The target was an SCP2 domain-containing protein from Bacillaceae.

Target sequence: MVDLIKAWLDEVNRKQAVRLLLKGVLFSFSVKTEQNVHTVKIENGLIFLYEEGNPPSLVKWIEAQNDVLQSILTGERKLREAVKERTAATTCTLRELLLLESLFFLAKPDITNANFTCKT

Starting antibody Fv: VH: EVQLVESGGGVVQPGRSLRLSCAASEFTFSDHDMHWVRQAPGKGLEWVALISDGGNKKYYADSVKGRFTISRDNSKNTLYLQMNSLRAEDTAVYYCARAIIRGKWISANMDVWGQGTTVTVSS VL: EIVMTQSPAFMSATPGDKVNISCKASQDVYYRVNWYQQKPGEAAIFIIQETFFLRPGISPRFSGSGYGTDFTLTINNIESEDAAYYFCLQIKTLPLTFGGGTKVEIK

All structures and effects on binding described here were computed by a predictive model, and none was measured experimentally.

The first variant paired R32Q and E50D in the light chain (LC; HC denotes the heavy chain, and each is numbered sequentially). LC Arg32, in CDR-L1, had hydrogen-bonded to the target backbone at Thr33 and Glu34 and formed a salt bridge with Glu63, while LC Glu50, in CDR-L2, paired with target Lys32. The variant came out far behind in the prediction, and the starting design remained the template. No reliable binding mode emerged. Glutamine cannot form a salt bridge and aspartate has a shorter reach, so either could have contributed.

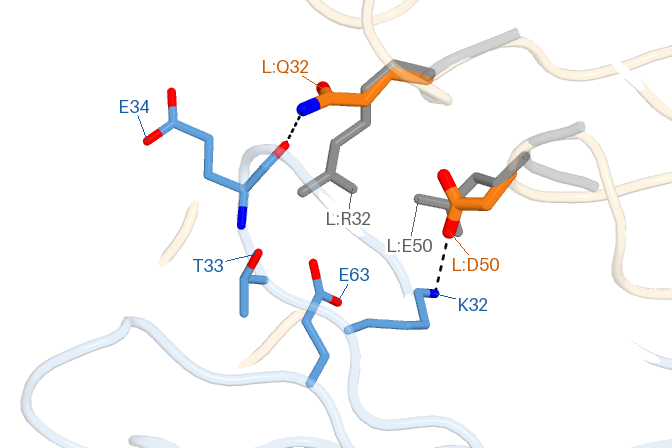
LC R32Q and E50D beside target Lys32, Thr33, Glu34 and Glu63, with old side chains gray, new ones orange and target residues blue. Only one of the repeated predictions is pictured each time, with dashes for its possible hydrogen bonds; a bond that most other predictions lack is treated as absent in the text.

HC I101A was combined with LC F53T. HC Ile101, in CDR-H3, only grazed target Arg86, whereas LC Phe53, in CDR-L2, lay against target Ser30, Lys32, Val59 and Trp61. Predicted binding was much worse, and the model could not place the antibody with confidence. The likelier cause was the loss of the phenyl ring, since threonine is too small to cover that partly hydrophobic surface.

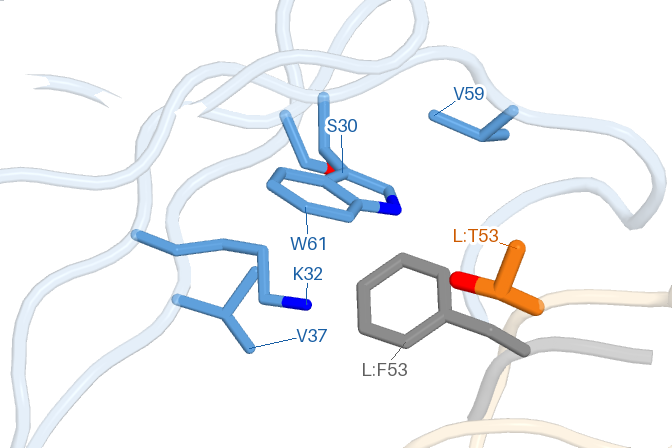
LC F53T with target Ser30, Lys32, Val37, Val59 and Trp61.

Two arginines were introduced together by LC Y31R and F53R. Besides the Phe53 ring, this replaced LC Tyr31, which packed against target Lys32, Gln35, Asn36 and Val37 and hydrogen-bonded to the backbone of Thr33. The modelled interface deteriorated severely, leaving no dependable pose. Flexible cations were probably poor substitutes for flat rings, especially beside the target's positively charged Lys32.

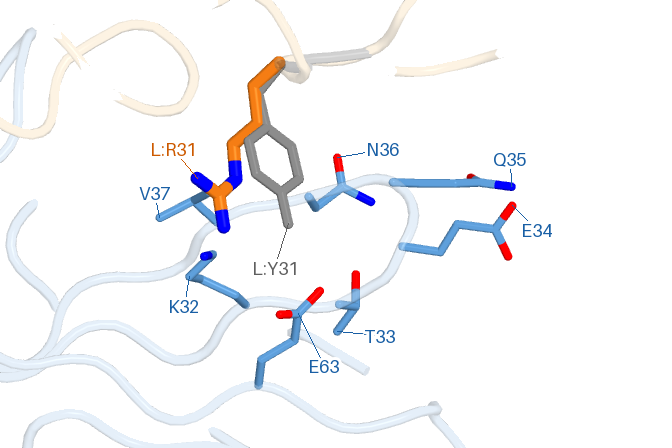
LC Y31R overlaid on the template's pose, near target Lys32 to Val37 and Glu63.

In CDR-L1, LC Y30F and R32V altered a tyrosine resting on target Glu34 and Gln35 and the arginine that reached Glu63. This pair was predicted to bind far worse, with no settled orientation. Phenylalanine kept the ring but valine gave up both charge and side-chain hydrogen bonding, making R32V the stronger suspect, though it was not isolated.

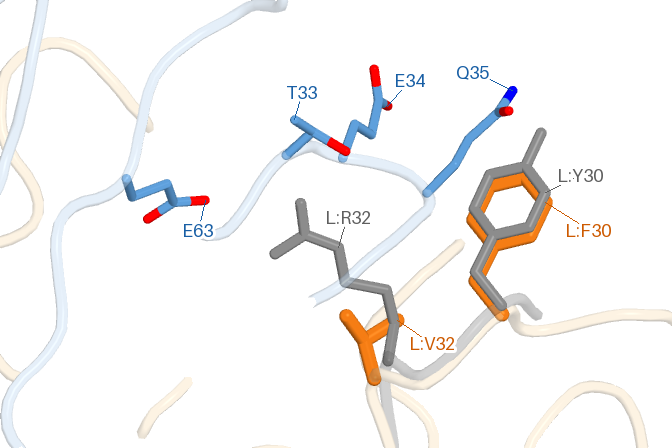
LC Y30F and R32V with target Thr33, Glu34, Gln35 and Glu63.

HC R102G was tested with LC E50D. HC Arg102, in CDR-H3, had packed and formed a salt bridge with target Glu63, and LC Glu50 sat close to that same carboxylate while pairing with Lys32. The variant came out ahead in the prediction and became the template. LC Asp50 kept the salt bridge and now packed against Lys32, though it remained near Glu63. HC Gly102 merely brushed target Arg86, which lost its contacts with HC Asp53 and Lys104 and met HC Ile101 instead, while LC Phe53 gained target Pro55. Glycine may have let CDR-H3 resettle, but neither substitution could be credited alone. The tolerance of Asp50 here did point to R32Q as the problem in the first variant.

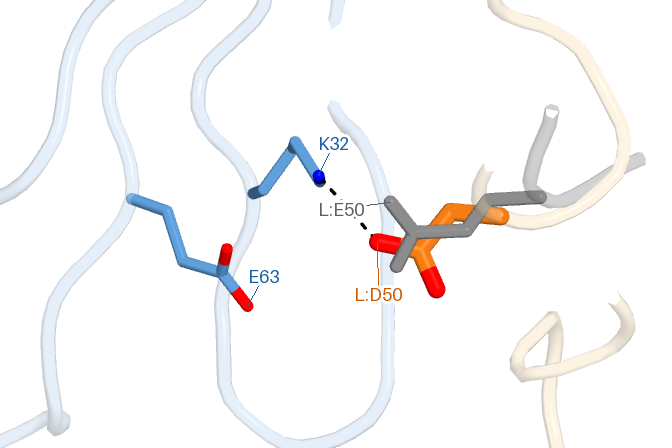
LC E50D with target Lys32 and Glu63.

Three CDR-L2 substitutions followed: LC D50L, F52Q and F53Y. Asp50 had paired with target Lys32, Phe52 had covered Val37, Asn54 and Pro55, and Phe53 had spanned the patch around Val59 and Trp61. The prediction put this variant far behind, without a trustworthy complex. Removing a salt bridge while making two hydrophobic contacts more polar offered several explanations that could not be separated.

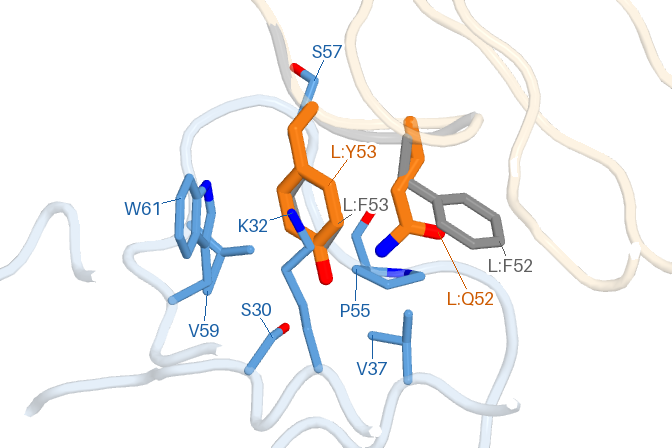
LC F52Q and F53Y overlaid on the template's pose, near target Lys32, Val37, Pro55, Val59 and Trp61.

LC R32P, made alone, replaced the arginine that bonded to target Glu63 and the Thr33 backbone despite lying near the like-charged Lys32. It was predicted to bind worse. Proline made no lasting contact with the target. All three replacements tried here lacked a positive charge and appeared in poorer variants, suggesting that the arginine's bonds outweighed any repulsion from Lys32.

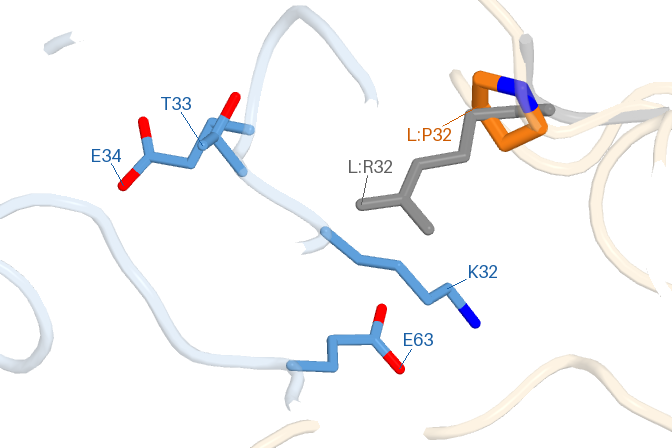
LC R32P with target Lys32, Thr33, Glu34 and Glu63.

LC Y30N exchanged a tyrosine that, in this template, packed only on target Gln35. The modelled interface deteriorated sharply, and no convincing pose remained. So modest a contact did not fully explain the loss, although the ring may have both covered the target loop and supported CDR-L1 in a way asparagine could not.

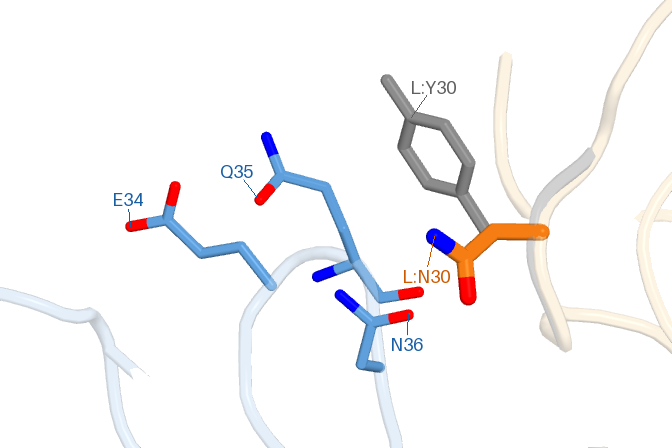
LC Y30N overlaid on the template's pose, near target Glu34, Gln35 and Asn36.

With LC F52D, a carboxylate took the place of the ring lying on target Val37, Asn54 and Pro55. This variant fell far behind in the prediction and could not be positioned reliably. Valine and proline offer nonpolar surfaces that would not compensate a polar side chain for shedding water, which may also have counted against the earlier glutamine.

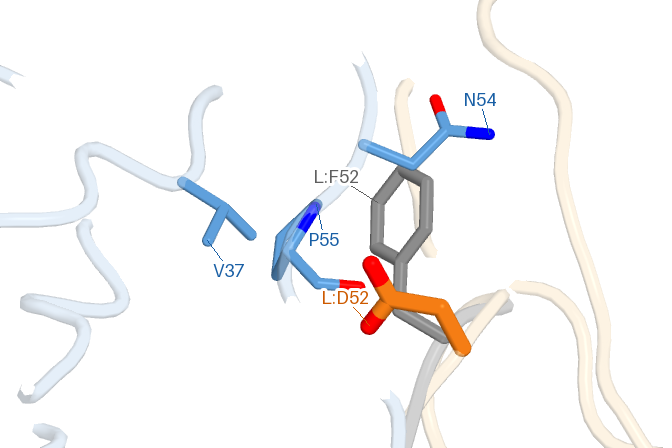
LC F52D overlaid on the template's pose, near target Val37, Asn54 and Pro55.

LC D50Y and F53Y put tyrosines in place of the aspartate paired with target Lys32 and the phenylalanine against Val59 and Trp61. Much worse binding was predicted, with the pose left uncertain. The lost salt bridge was a plausible cause, but because F53Y was never tested alone, the cost of its added hydroxyl stayed unknown.

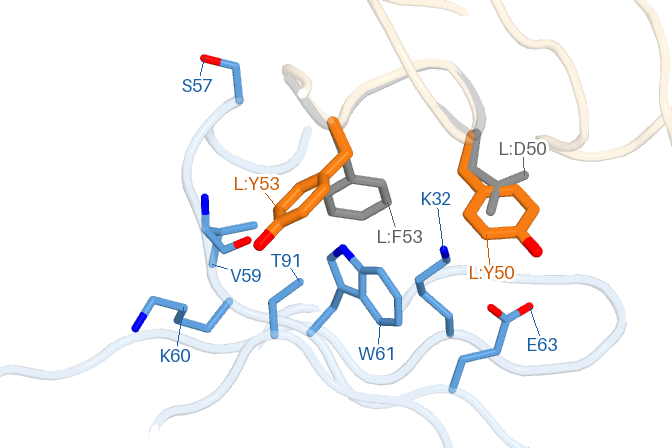
LC D50Y and F53Y overlaid on the template's pose, near target Lys32, Val59, Trp61 and Glu63.

HC K104S shortened a CDR-H3 lysine that by now made only glancing contact with target Arg86. The modelled interface improved, and the substitution was carried forward. Serine itself scarcely reached target Glu63, but HC Asp31, in CDR-H1, began to pack against Arg86. Removing a long, positive side chain may have made that arginine easier to approach.

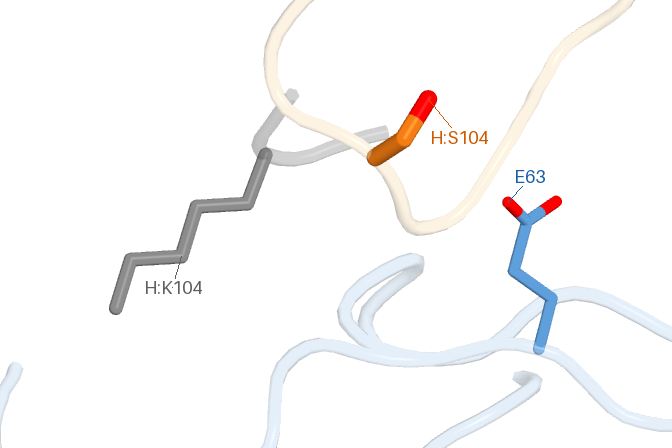
HC K104S near target Glu63, with the preceding binder overlaid on the variant's pose.

HC H32Y, HC A99G and LC L96V, in CDR-H1, CDR-H3 and CDR-L3 respectively, changed residues with no persistent target contact. Together they were predicted to bind better, and all three entered the template. The new residues made no steady contact either, so the contacts did not explain the gain. An indirect effect on loop shape was possible.

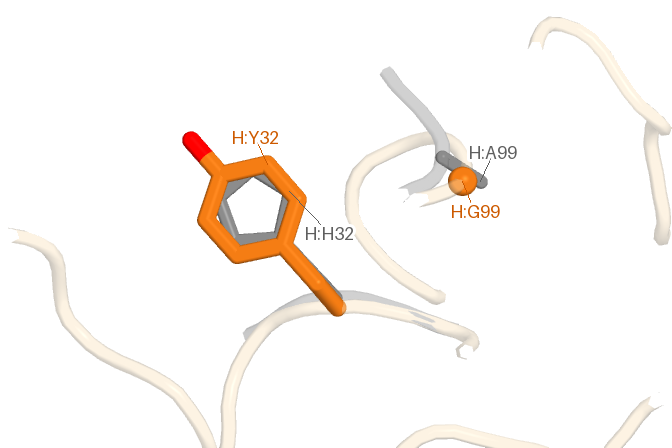
HC H32Y and A99G, with no target residue near enough to be drawn.

LC Y31S removed the ring that lay across target Lys32, Gln35, Asn36 and Val37 and bonded to the Thr33 backbone. In the prediction it came out far behind. Serine retained only a faint contact with Val37. LC Arg32 also lost its hydrogen bond to target Thr33, as did framework LC Tyr67 with target Asn36. The tyrosine therefore seemed to hold its neighbours against this loop as well as making its own contacts.

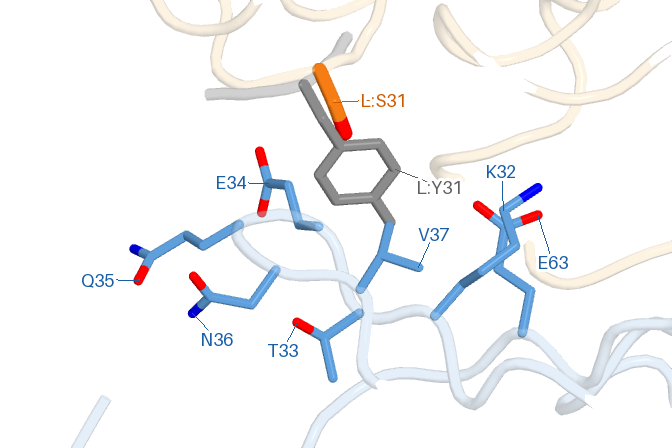
LC Y31S with target Lys32 to Val37 and Glu63.

HC G102R restored the original arginine, alongside LC Y30N and D50P. The outgoing residues had, respectively, skimmed target Arg86, packed on Gln35 and paired with Lys32. The combination was predicted to bind far worse and yielded no credible pose. Y30N had already been highly damaging alone, and proline removed the charge at LC position 50, so little could be inferred about the arginine.

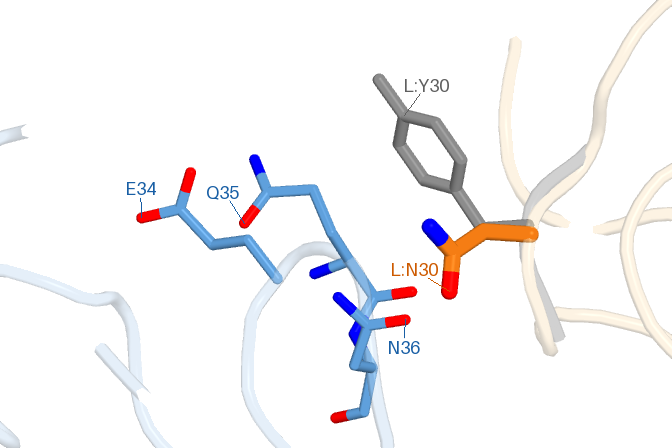
LC Y30N overlaid on the template's pose, near target Glu34, Gln35 and Asn36.

LC D50W replaced the aspartate that paired with target Lys32 but lay near the like-charged Glu63. The modelled interface deteriorated greatly, and no well-defined complex formed. The indole may have been too bulky, but leucine, tyrosine and proline had also appeared only in much poorer variants. Their shared lack of negative charge suggested that pairing with Lys32 mattered more than relieving repulsion from Glu63.

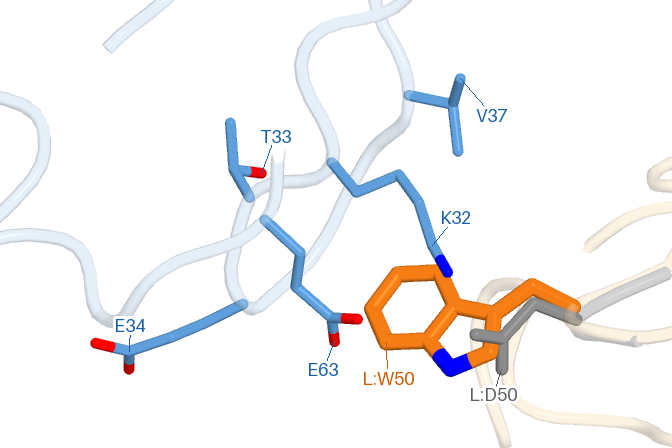
LC D50W overlaid on the template's pose, near target Lys32, Val37 and Glu63.

HC S104N altered a serine that had no stable target contact in this template. Predicted binding was essentially unchanged, and serine was kept. Asparagine likewise stayed clear of the target, consistent with the earlier gain having come from losing lysine rather than from anything specific to serine.

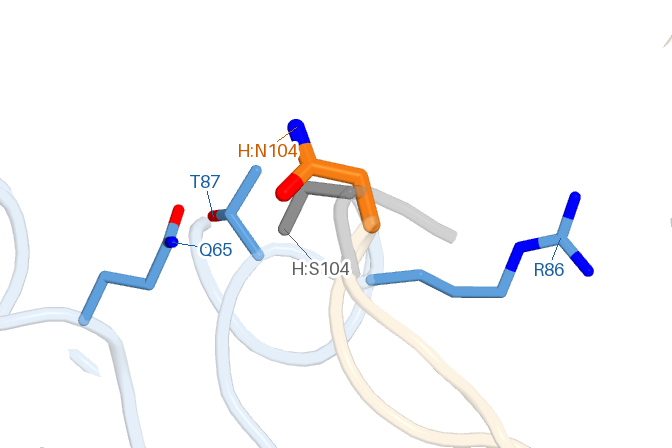
HC S104N near target Gln65, Arg86 and Thr87.

The best design thus carried HC H32Y, A99G, R102G and K104S with LC E50D and L96V. It came out far ahead of the starting design in the prediction, with a confidently modelled interface.

Final sequence: VH: EVQLVESGGGVVQPGRSLRLSCAASEFTFSDYDMHWVRQAPGKGLEWVALISDGGNKKYYADSVKGRFTISRDNSKNTLYLQMNSLRAEDTAVYYCARGIIGGSWISANMDVWGQGTTVTVSS VL: EIVMTQSPAFMSATPGDKVNISCKASQDVYYRVNWYQQKPGEAAIFIIQDTFFLRPGISPRFSGSGYGTDFTLTINNIESEDAAYYFCLQIKTLPVTFGGGTKVEIK

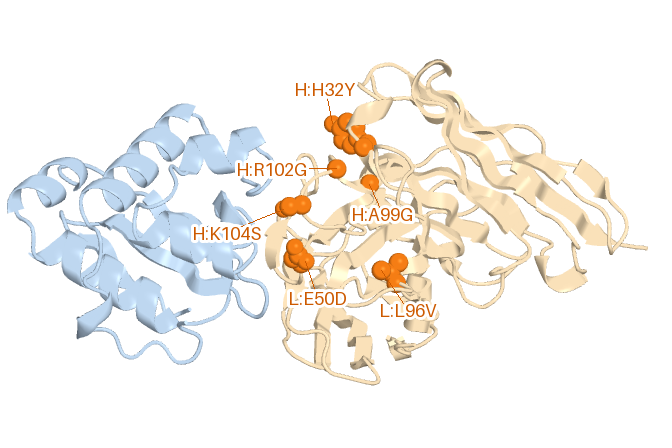
The final complex, with the target pale blue, the binder pale orange and side chains differing from the start as orange spheres.

Overall, the predictions favored an aromatic light-chain surface: LC Tyr30 and Tyr31 along the target's Thr33 to Asn36 loop, LC Phe52 on Val37 and Pro55, and LC Phe53 over Val59 and Trp61, although Phe53 was only ever changed in combination. They also favored complementary charges for two target strand residues, with an acid at LC position 50 for Lys32 and LC Arg32 for Glu63. HC Trp105 on target Glu63 to Gln65 and Thr87, LC Leu54 on Ser57 and Leu58, and LC Tyr67 at Gln35 and Asn36 contributed contacts but were never varied. Target Arg86 was best met by HC Ile101 and a salt bridge from HC Asp31, with small, neutral residues at HC positions 102 and 104. The changes to avoid, by these predictions, were replacing the light-chain rings with small or charged side chains and neutralizing either LC Arg32 or LC Asp50.